How does a small protein grip a surface where charged side chains sit beside aromatic rings, a methionine and exposed backbone? Polar groups need partners to replace the water they lose, while nonpolar groups need a close fit. This is the problem posed by our target, the 14 kDa phosphohistidine phosphatase of Callithrix jacchus.

The target sequence: MAAAGLAHIPDVDIDSDGVFKYVLIRIHSAPRSGAPAAESKEIVRGYKWAEYHADIYDKVSGDMQKQGCDCECLGGGRISHQSQDKKIHVYGYSMAYGPAQHSISTEKIKAKYPDYEVTWANDGY

The starting minibinder, of 64 residues: EESERERRRRRRRYIRLAMRELRENDIRGVDAEDVLEVFRRYSDFVAFWERVRRFVEEVKRRRQ

Modelled complex:
């Protein structure tokens, strides 16, 4: 597989239908010591299987480390994904990692789901 | 060593205290499962409460 910086890593990977936890992650192409400034981008990950935000972050950051990337968790929340209505709502908080900036997450989600109504709120509505 | 019964009592106490603090600061969108995640990560009250207080301050900063 060709390593093309961070472009091969999807900006958004979320489950469909339901309410589930999500995290916003900044990934760095983590050069070894002495390399030029690394690329970075934010990615959105949310999964029904996760009981805790840490379950998502640990899994994703582990996968990224295998690719030589560093990660930092920028916070979390929840996603309500209603595919029948083409609606996604991003809200809430992670106490473990702090509140994500949902406006960033929403802009990335809109790019993947351009025909959806994507909204956000800080509180759990 | 702490028994399972004692751990459940401590868990309930920590959750109750954290939820009260969140309510007193008008913070919604956090439920008992979110607090449980923090409880699982910290072995003593001082560390647990410091995380709760830091979270409250982060939310307040986001609101500004």
């Amino acid at each position: 597989m060709a390593a093309a910086g961070l472009a091969h890593i999807p900006d958004v990977d979320i489950d469909s239908d339901g309410v589930f936890k999500y995290v916003l992650i900044r990934i760095h192409s983590a050069p070894r010591s002495g390399a030029p400034a690394a690329e970075s981008k934010e990615i959105v990950r949310g999964y029904k299987w996760a009981e805790y935000h840490a379950d998502i972050y640990d899994k994703v950051s582990g996968d990224m480390q295998k690719q030589g990337c560093d990660c930092e968790c920028l916070g979390g929340g929840r996603i309500s994904h209603q595919s029948q209505d083409k609606k996604i709502h991003v809200y809430g908080y992670s106490m473990a990692y702090g509140p994500a900036q949902h406006s960033i997450s929403t802009e990335k989600i809109k790019a993947k789901y351009p025909d959806y109504e994507v909204t956000w709120a800080n509180d759990g509505y | 060593e702490e028994s399972e019964r004692e751990r459940r009592r401590r868990r309930r106490r920590y959750i109750r205290l954290a939820m009260r603090e969140l309510r007193e600061n008008d913070i919604r969108g956090v439920d008992a499962e979110d607090v449980l995640e923090v409880f699982r990560r910290y072995s003593d009250f001082v560390a647990f409460w410091e995380r709760v207080r830091r979270f409250v301050e982060e939310v307040k900063r986001r609101r500004q």

Every structure and every effect on binding here is computed, not measured.

We begin on the binder's second helix with Glu37Met and Arg40Lys. Glu37 lies against the target's Tyr52 and Ala96 and hydrogen-bonds to the backbone of its His53 and Ala54, while Arg40 rests on the same tyrosine. Does this version bind better than the starting design? No, predicted binding falls sharply, and the pair is dropped. No reliable complex emerges. Methionine cannot reproduce the carboxylate's hydrogen bonds, a plausible cause, although the two mutations are not separated.

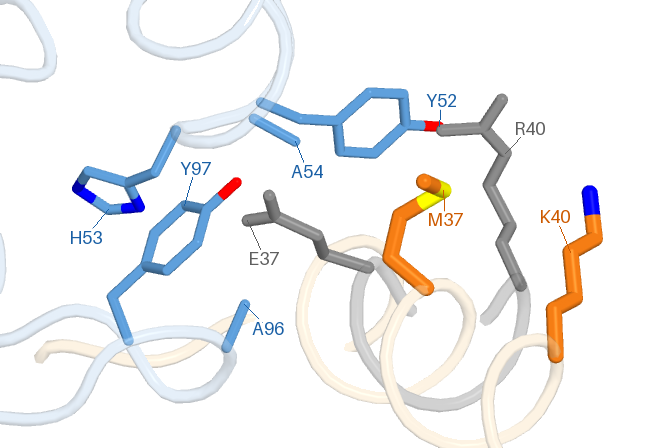
Glu37Met and Arg40Lys, with old side chains gray, new ones orange, and target residues including Tyr52, His53 and Ala54 blue. In every panel, a dashed line is a polar contact in that particular model; the text goes by what most predictions agree on, which may be fewer bonds.

On the same helix, Arg41 only grazes the target's Ala96 and Tyr97. Is Arg41Trp a gain-of-affinity mutation? No, it reduces predicted affinity, so arginine stays. Tryptophan lies against both residues and reaches the target's Ala54 too. These contacts do not explain the loss, but they show that touching more of the target need not help.

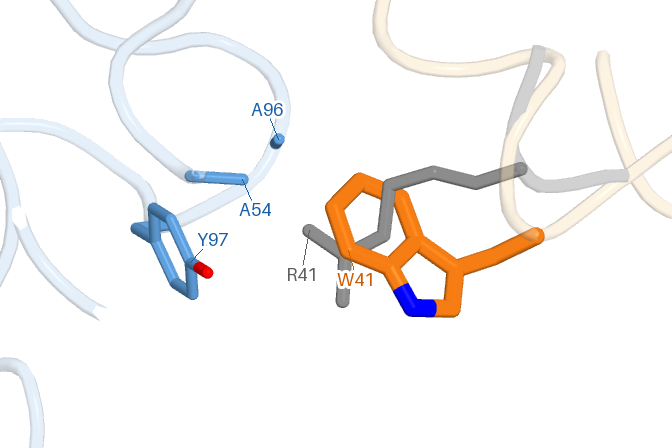
Arg41Trp beside the target's Ala54, Ala96 and Tyr97.

Now take Arg40Tyr with Arg41Pro, replacing the arginines beside the target's Tyr52 and its Ala96 and Tyr97, respectively. Does this compromise recognition? Yes, modelled recognition suffers badly, and neither is kept. The binder has no dependable placement. Proline lacks the amide hydrogen that a helix uses and may distort this one, though the tyrosine could also contribute.

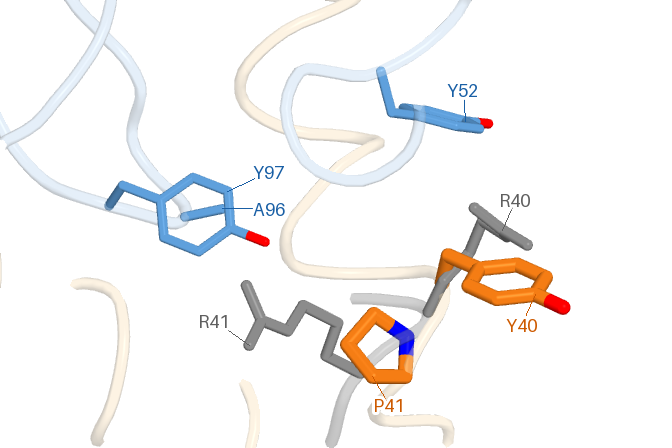
Arg40Tyr and Arg41Pro near the target's Tyr52, Ala96 and Tyr97.

On the binder's third helix, Arg62 hydrogen-bonds to the target's backbone at Pro99 and Ala100 and leans on its Pro99 and Gln101. Does Arg62Val bring stronger binding? Yes, stronger binding is predicted, and this becomes the best design so far. Valine keeps only the Pro99 contact, while the binder's Asp34 now meets the target's Met95. Perhaps a compact side chain suits the proline ring, and arginine's hydrogen bonds do not repay the cost of ordering and desolvating it.

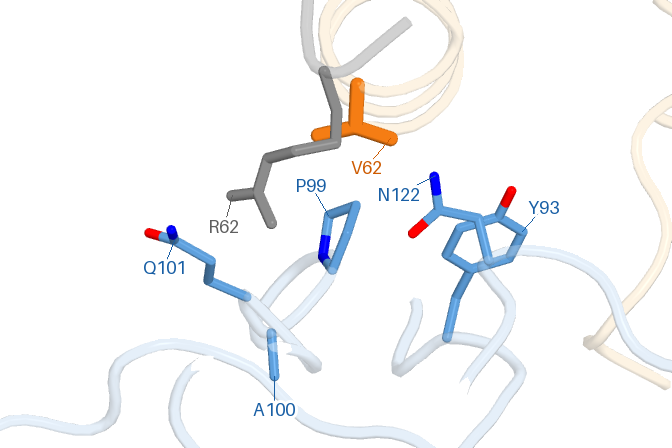
Arg62Val with the target's Pro99, Ala100 and Gln101.

In this new design, the binder's Arg41 rests against the target's Ala96 and Tyr97. Is Arg41Thr likely to harm binding? No, it is predicted to be about neutral, and the best design so far stands. Threonine makes no lasting contact with the target, which suggests that arginine's contacts here are worth little.

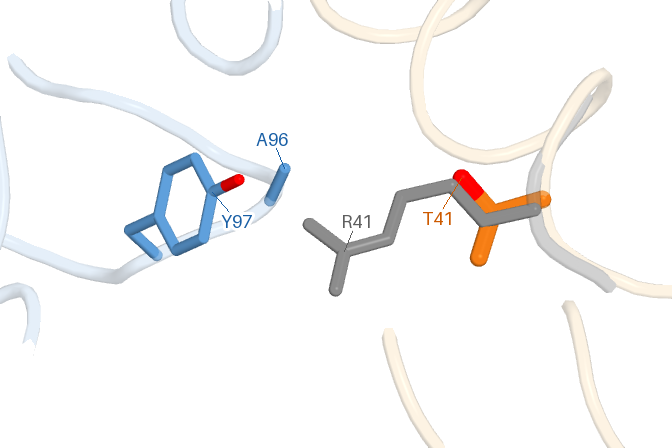
Arg41Thr beside the target's Ala96 and Tyr97.

Val52Ile enlarges a third-helix residue that sits against the target's Met95. Compared with the best design so far, has binding improved? No, computed binding declines, and valine stays. Isoleucine only brushes Met95. The binder's Val62 gains contact with the target's Asn122, but its Gly29 loses a backbone hydrogen bond to the target's Tyr93. The extra bulk may shift how the binder sits.

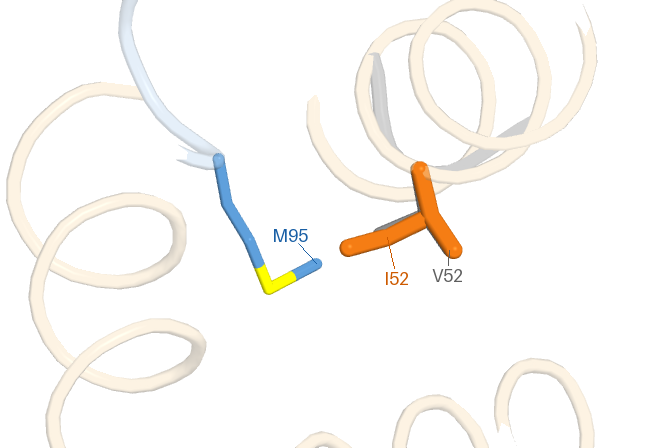
Val52Ile next to the target's Met95.

The next round combines Arg41Met, Asp44Gly, Arg53Gln and Val62Ala. Arg41 touches the target's Ala96 and Tyr97, and Val62 its Pro99; Asp44, in a loop, and Arg53, on the third helix, have no steady partner there. Does the set gain affinity? No, predicted affinity is essentially unchanged, and it is not adopted. Methionine retains the Ala96 contact, while the other new residues make none that lasts. The binder's Phe55 trades the target's Ser94 for Gly98, and its Gly29 loses a hydrogen bond to the target's Arg78. Small effects may be cancelling.

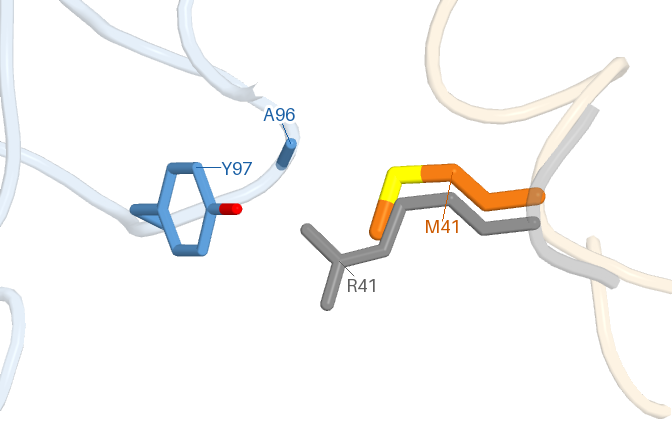
Arg41Met with the target's Ala96 and Tyr97.

Consider Val30Ile, Glu37Gln, Val62His and Arg63Lys together. The loop residue Val30 touches the target's Tyr93 and Met95, Glu37 holds the target's His53 and Ala54 backbone, Val62 meets its Pro99, and Arg63 grazes its Asp123. Is recognition compromised? Yes, severely in the prediction, and all are discarded. His62 hydrogen-bonds to the target's Asn122, and Lys63 forms a salt bridge with Asp123. However, Ile30 loses Met95, the binder's Gly29 loses its hydrogen bonds, and Gln37 keeps only the target's Tyr52. As in the first round, losing the carboxylate at 37 is a suspect, but an unproven one.

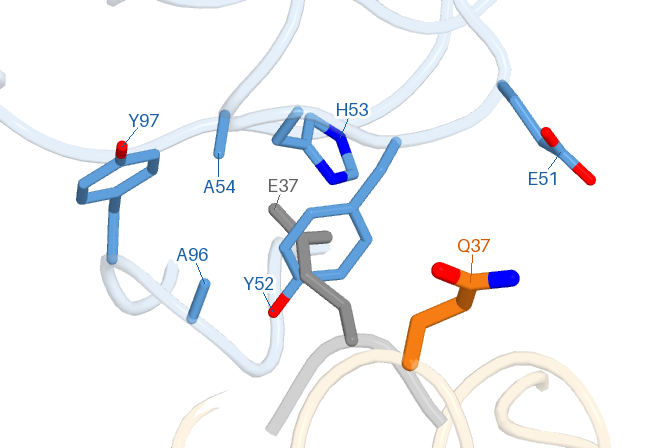
Glu37Gln among the target's Tyr52, His53, Ala54 and Ala96.

From the third helix, Arg51 hydrogen-bonds to the backbone of the target's Met95. Does Arg51Val strengthen binding? No, modelled binding weakens, so arginine remains. Valine scarcely reaches Met95, and the binder's Val30 and Asp34 also lose touch with it, despite new contacts elsewhere, such as the binder's Arg28 with the target's Tyr125. The long hydrogen-bond donor probably helps hold the methionine's loop against the binder.

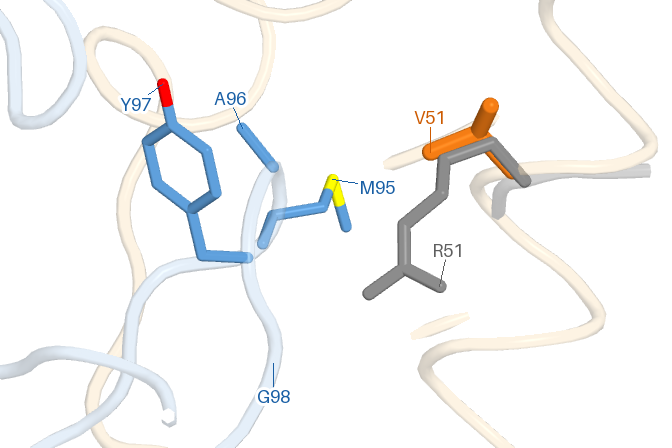
Arg51Val near the target's Met95, Ala96, Tyr97 and Gly98.

Next come Glu33Ser and Arg41Met, both on the second helix. Glu33 forms a salt bridge with the target's Lys21 but also lies near its Glu51, while Arg41 touches its Ala96 and Tyr97. Is the pair likely to be harmful? No, it is predicted to be beneficial, and both are carried forward. Serine hydrogen-bonds to Lys21, and methionine rests on Ala96. A neutral serine may satisfy the lysine without repelling Glu51, although it is never tested alone.

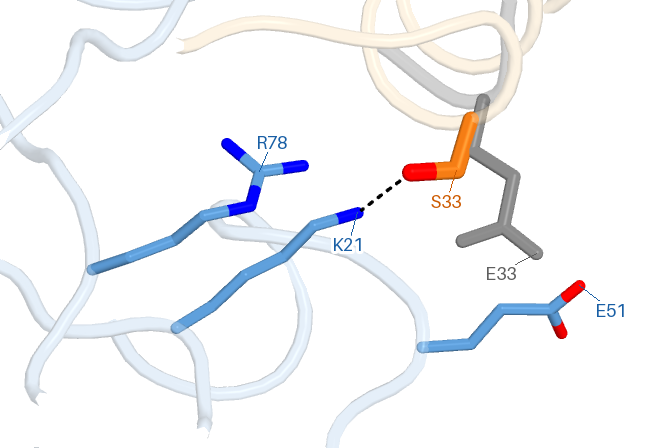
Glu33Ser with the target's Lys21, Glu51 and Arg78.

Another round brings Arg28Gly, Val35Ala, Arg54Glu and Arg63Asn. The loop residue Arg28 leans on the target's Asp123, with which Arg63 now forms a salt bridge; Val35 touches the target's Met95, and Arg54 has no steady contact. Does this version improve on the best design so far? Yes, computed binding improves, and all four are kept. Gly28 skims the target's Tyr93, Asp123 and Gly124, Ala35 still meets Met95, and Glu54 remains unengaged. Asn63 hydrogen-bonds to the target's Tyr93 and Asn122. Those bonds may help, as may shedding positive charge, but no single mutation can take the credit.

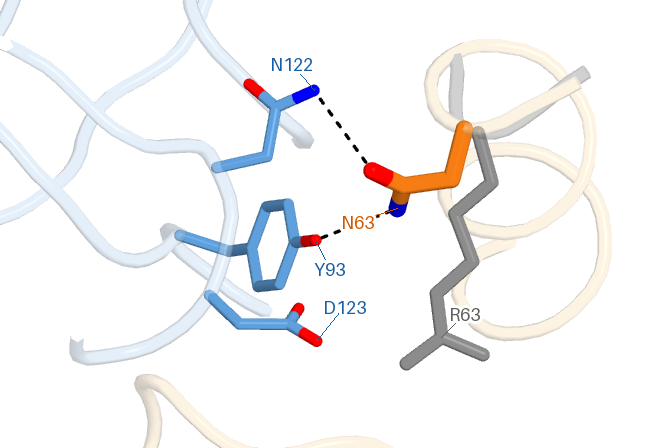
Arg63Asn beside the target's Tyr93, Asn122 and Asp123.

On the third helix, Val59 lies against the target's Tyr93. Is Val59Leu a gain in affinity? No, expected affinity drops, and valine is retained. Leucine reaches the target's Pro99 as well as Tyr93, but the binder's Ile27 loses its own contact with that tyrosine. The longer side chain seems to gain ground at a neighbor's expense.

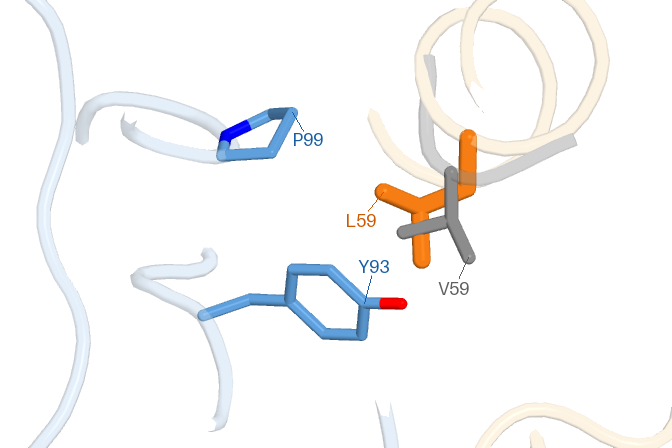
Val59Leu with the target's Tyr93 and Pro99.

Near the end of that helix, Asn63 hydrogen-bonds to the target's Tyr93 and Asn122. Does Asn63Leu compromise recognition? No, predicted recognition is about the same, and asparagine stays. Leucine and the binder's Val62 both settle against Asn122. Either packing compensates for the hydrogen bonds, or those bonds contribute little.

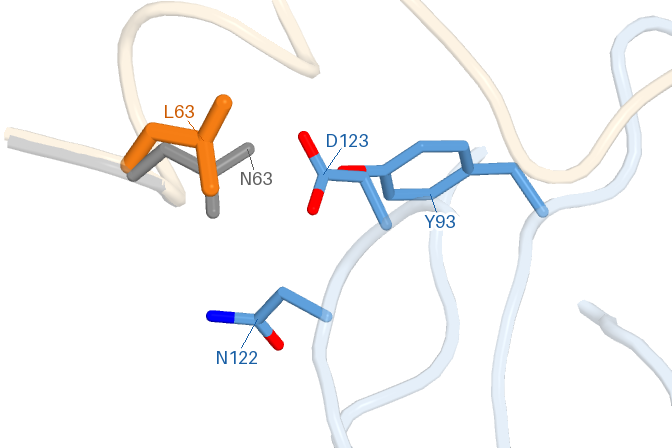
Asn63Leu near the target's Tyr93, Asn122 and Asp123.

Now combine Gly28Ile, Asp34Val, Arg51Ala and Val62Ile. Gly28 lightly touches the target around Tyr93 and Asp123. Asp34 pairs with the target's Arg78 and touches its Met95, Arg51 bonds to that methionine's backbone, and Val62 meets the target's Pro99 and Asn122. Does stronger binding result? No, predicted binding is far weaker, and the set is rejected. There is no trustworthy complex to inspect. Removing Arg51 has already proved unfavorable in the predictions, and losing the salt bridge plausibly adds to the cost.

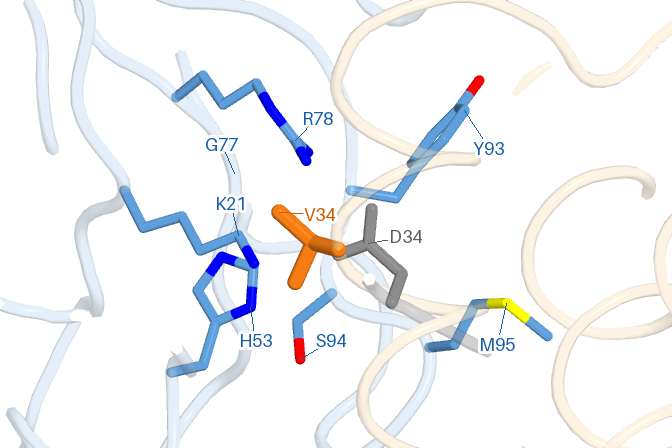
Asp34Val, overlaid on the earlier design's pose, with the target's Lys21, Arg78 and Met95.

The binder's loop residue Asp31 also forms a salt bridge with the target's Arg78, and Val38, on the second helix, touches the target's Met95. Are Asp31Tyr and Val38Phe likely to do harm? Yes, the predicted harm is large, and neither is kept. No convincing bound arrangement is found. The lost charge pair, crowding of the methionine by a bulky ring, or both could be responsible.

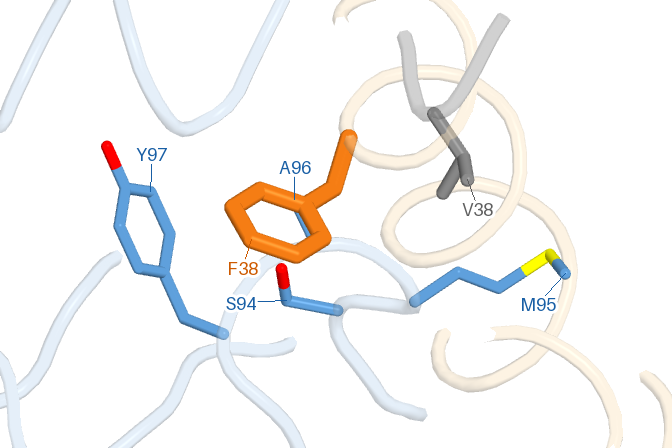
Val38Phe, overlaid on the earlier design's pose, with the target's Ser94, Met95, Ala96 and Tyr97.

Take Val30Gln, Ser33Ile, Val38Arg and Glu58Tyr. Both valines touch the target's Met95, and Val30 its Tyr93 too; Ser33 bonds to the target's Lys21, and Glu58 rests on its Pro99. Is binding better than in the best design so far? No, computed binding declines steeply, and the mutations are dropped. The binder cannot be placed with confidence. Putting polar groups around the methionine and a nonpolar one by the lysine probably mismatches both surfaces, though the effects cannot be separated.

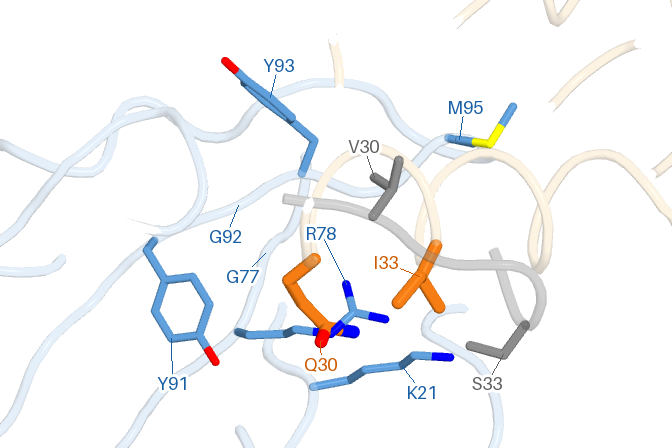
Ser33Ile and Val30Gln, overlaid on the earlier design's pose, with the target's Lys21, Arg78, Tyr93 and Met95.

Arg20Glu changes a first-helix residue with no lasting target contact, and Glu58Gln changes a third-helix residue lying on the target's Pro99. Does the pair gain affinity? No, predicted affinity is much the same, so it is not adopted. Glu20 stays out of the interface and Gln58 still meets Pro99, suggesting that this contact does not need a charge.

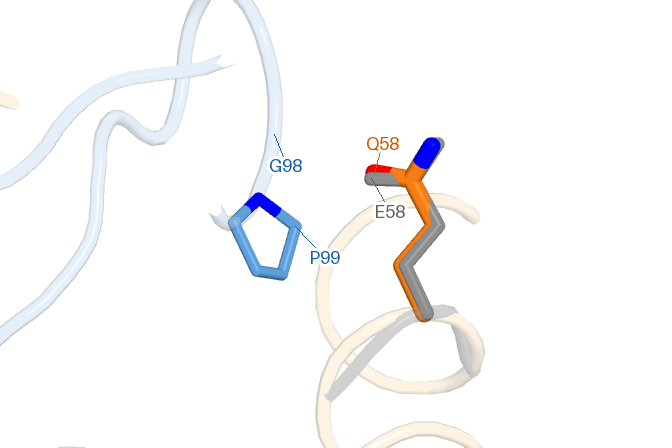
Glu58Gln beside the target's Gly98 and Pro99.

The best design overall therefore carries Arg28Gly, Glu33Ser, Val35Ala, Arg41Met, Arg54Glu, Arg62Val and Arg63Asn. Its interface is modelled with confidence, and it is predicted to bind far better than the starting design.

Its sequence: EESERERRRRRRRYIRLAMRELRENDIGGVDASDALEVFRMYSDFVAFWERVREFVEEVKRVNQ

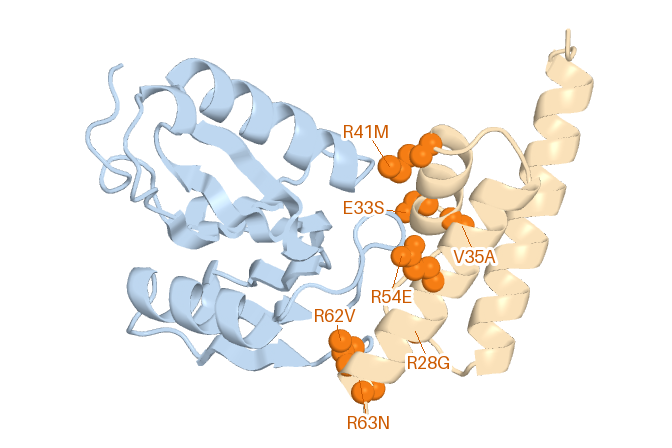
The whole final complex, with the target pale blue, the binder pale orange, and side chains that differ from the start as orange spheres.

So what does this target want from a binder? The predictions favor a closely fitted nonpolar surface around its Met95 and Tyr93, supplied by the binder's Leu22, Ile27, Val30, Ala35, Val38, Val52, Phe55 and Val59. Around that surface they favor specific polar partners: Arg51 for the backbone of the target's Met95, Glu37 for the backbone of its His53 and Ala54, Asp31 and Asp34 for its Arg78, and a small neutral Ser33 for its Lys21. Of these polar residues, only Arg51 is tested alone. The backbone of the binder's Gly29 adds hydrogen bonds to the target's Arg78 and Tyr93.

At the binder's edge, the predictions prefer valine to arginine at 62 and tolerate some variety at 41, 58 and 63. They disfavor tryptophan at 41, enlarging the valines at 52 and 59, and combinations that remove the carboxylates at 31, 34 or 37, put proline in the second helix, or bring bulky or charged side chains up against the target's Met95.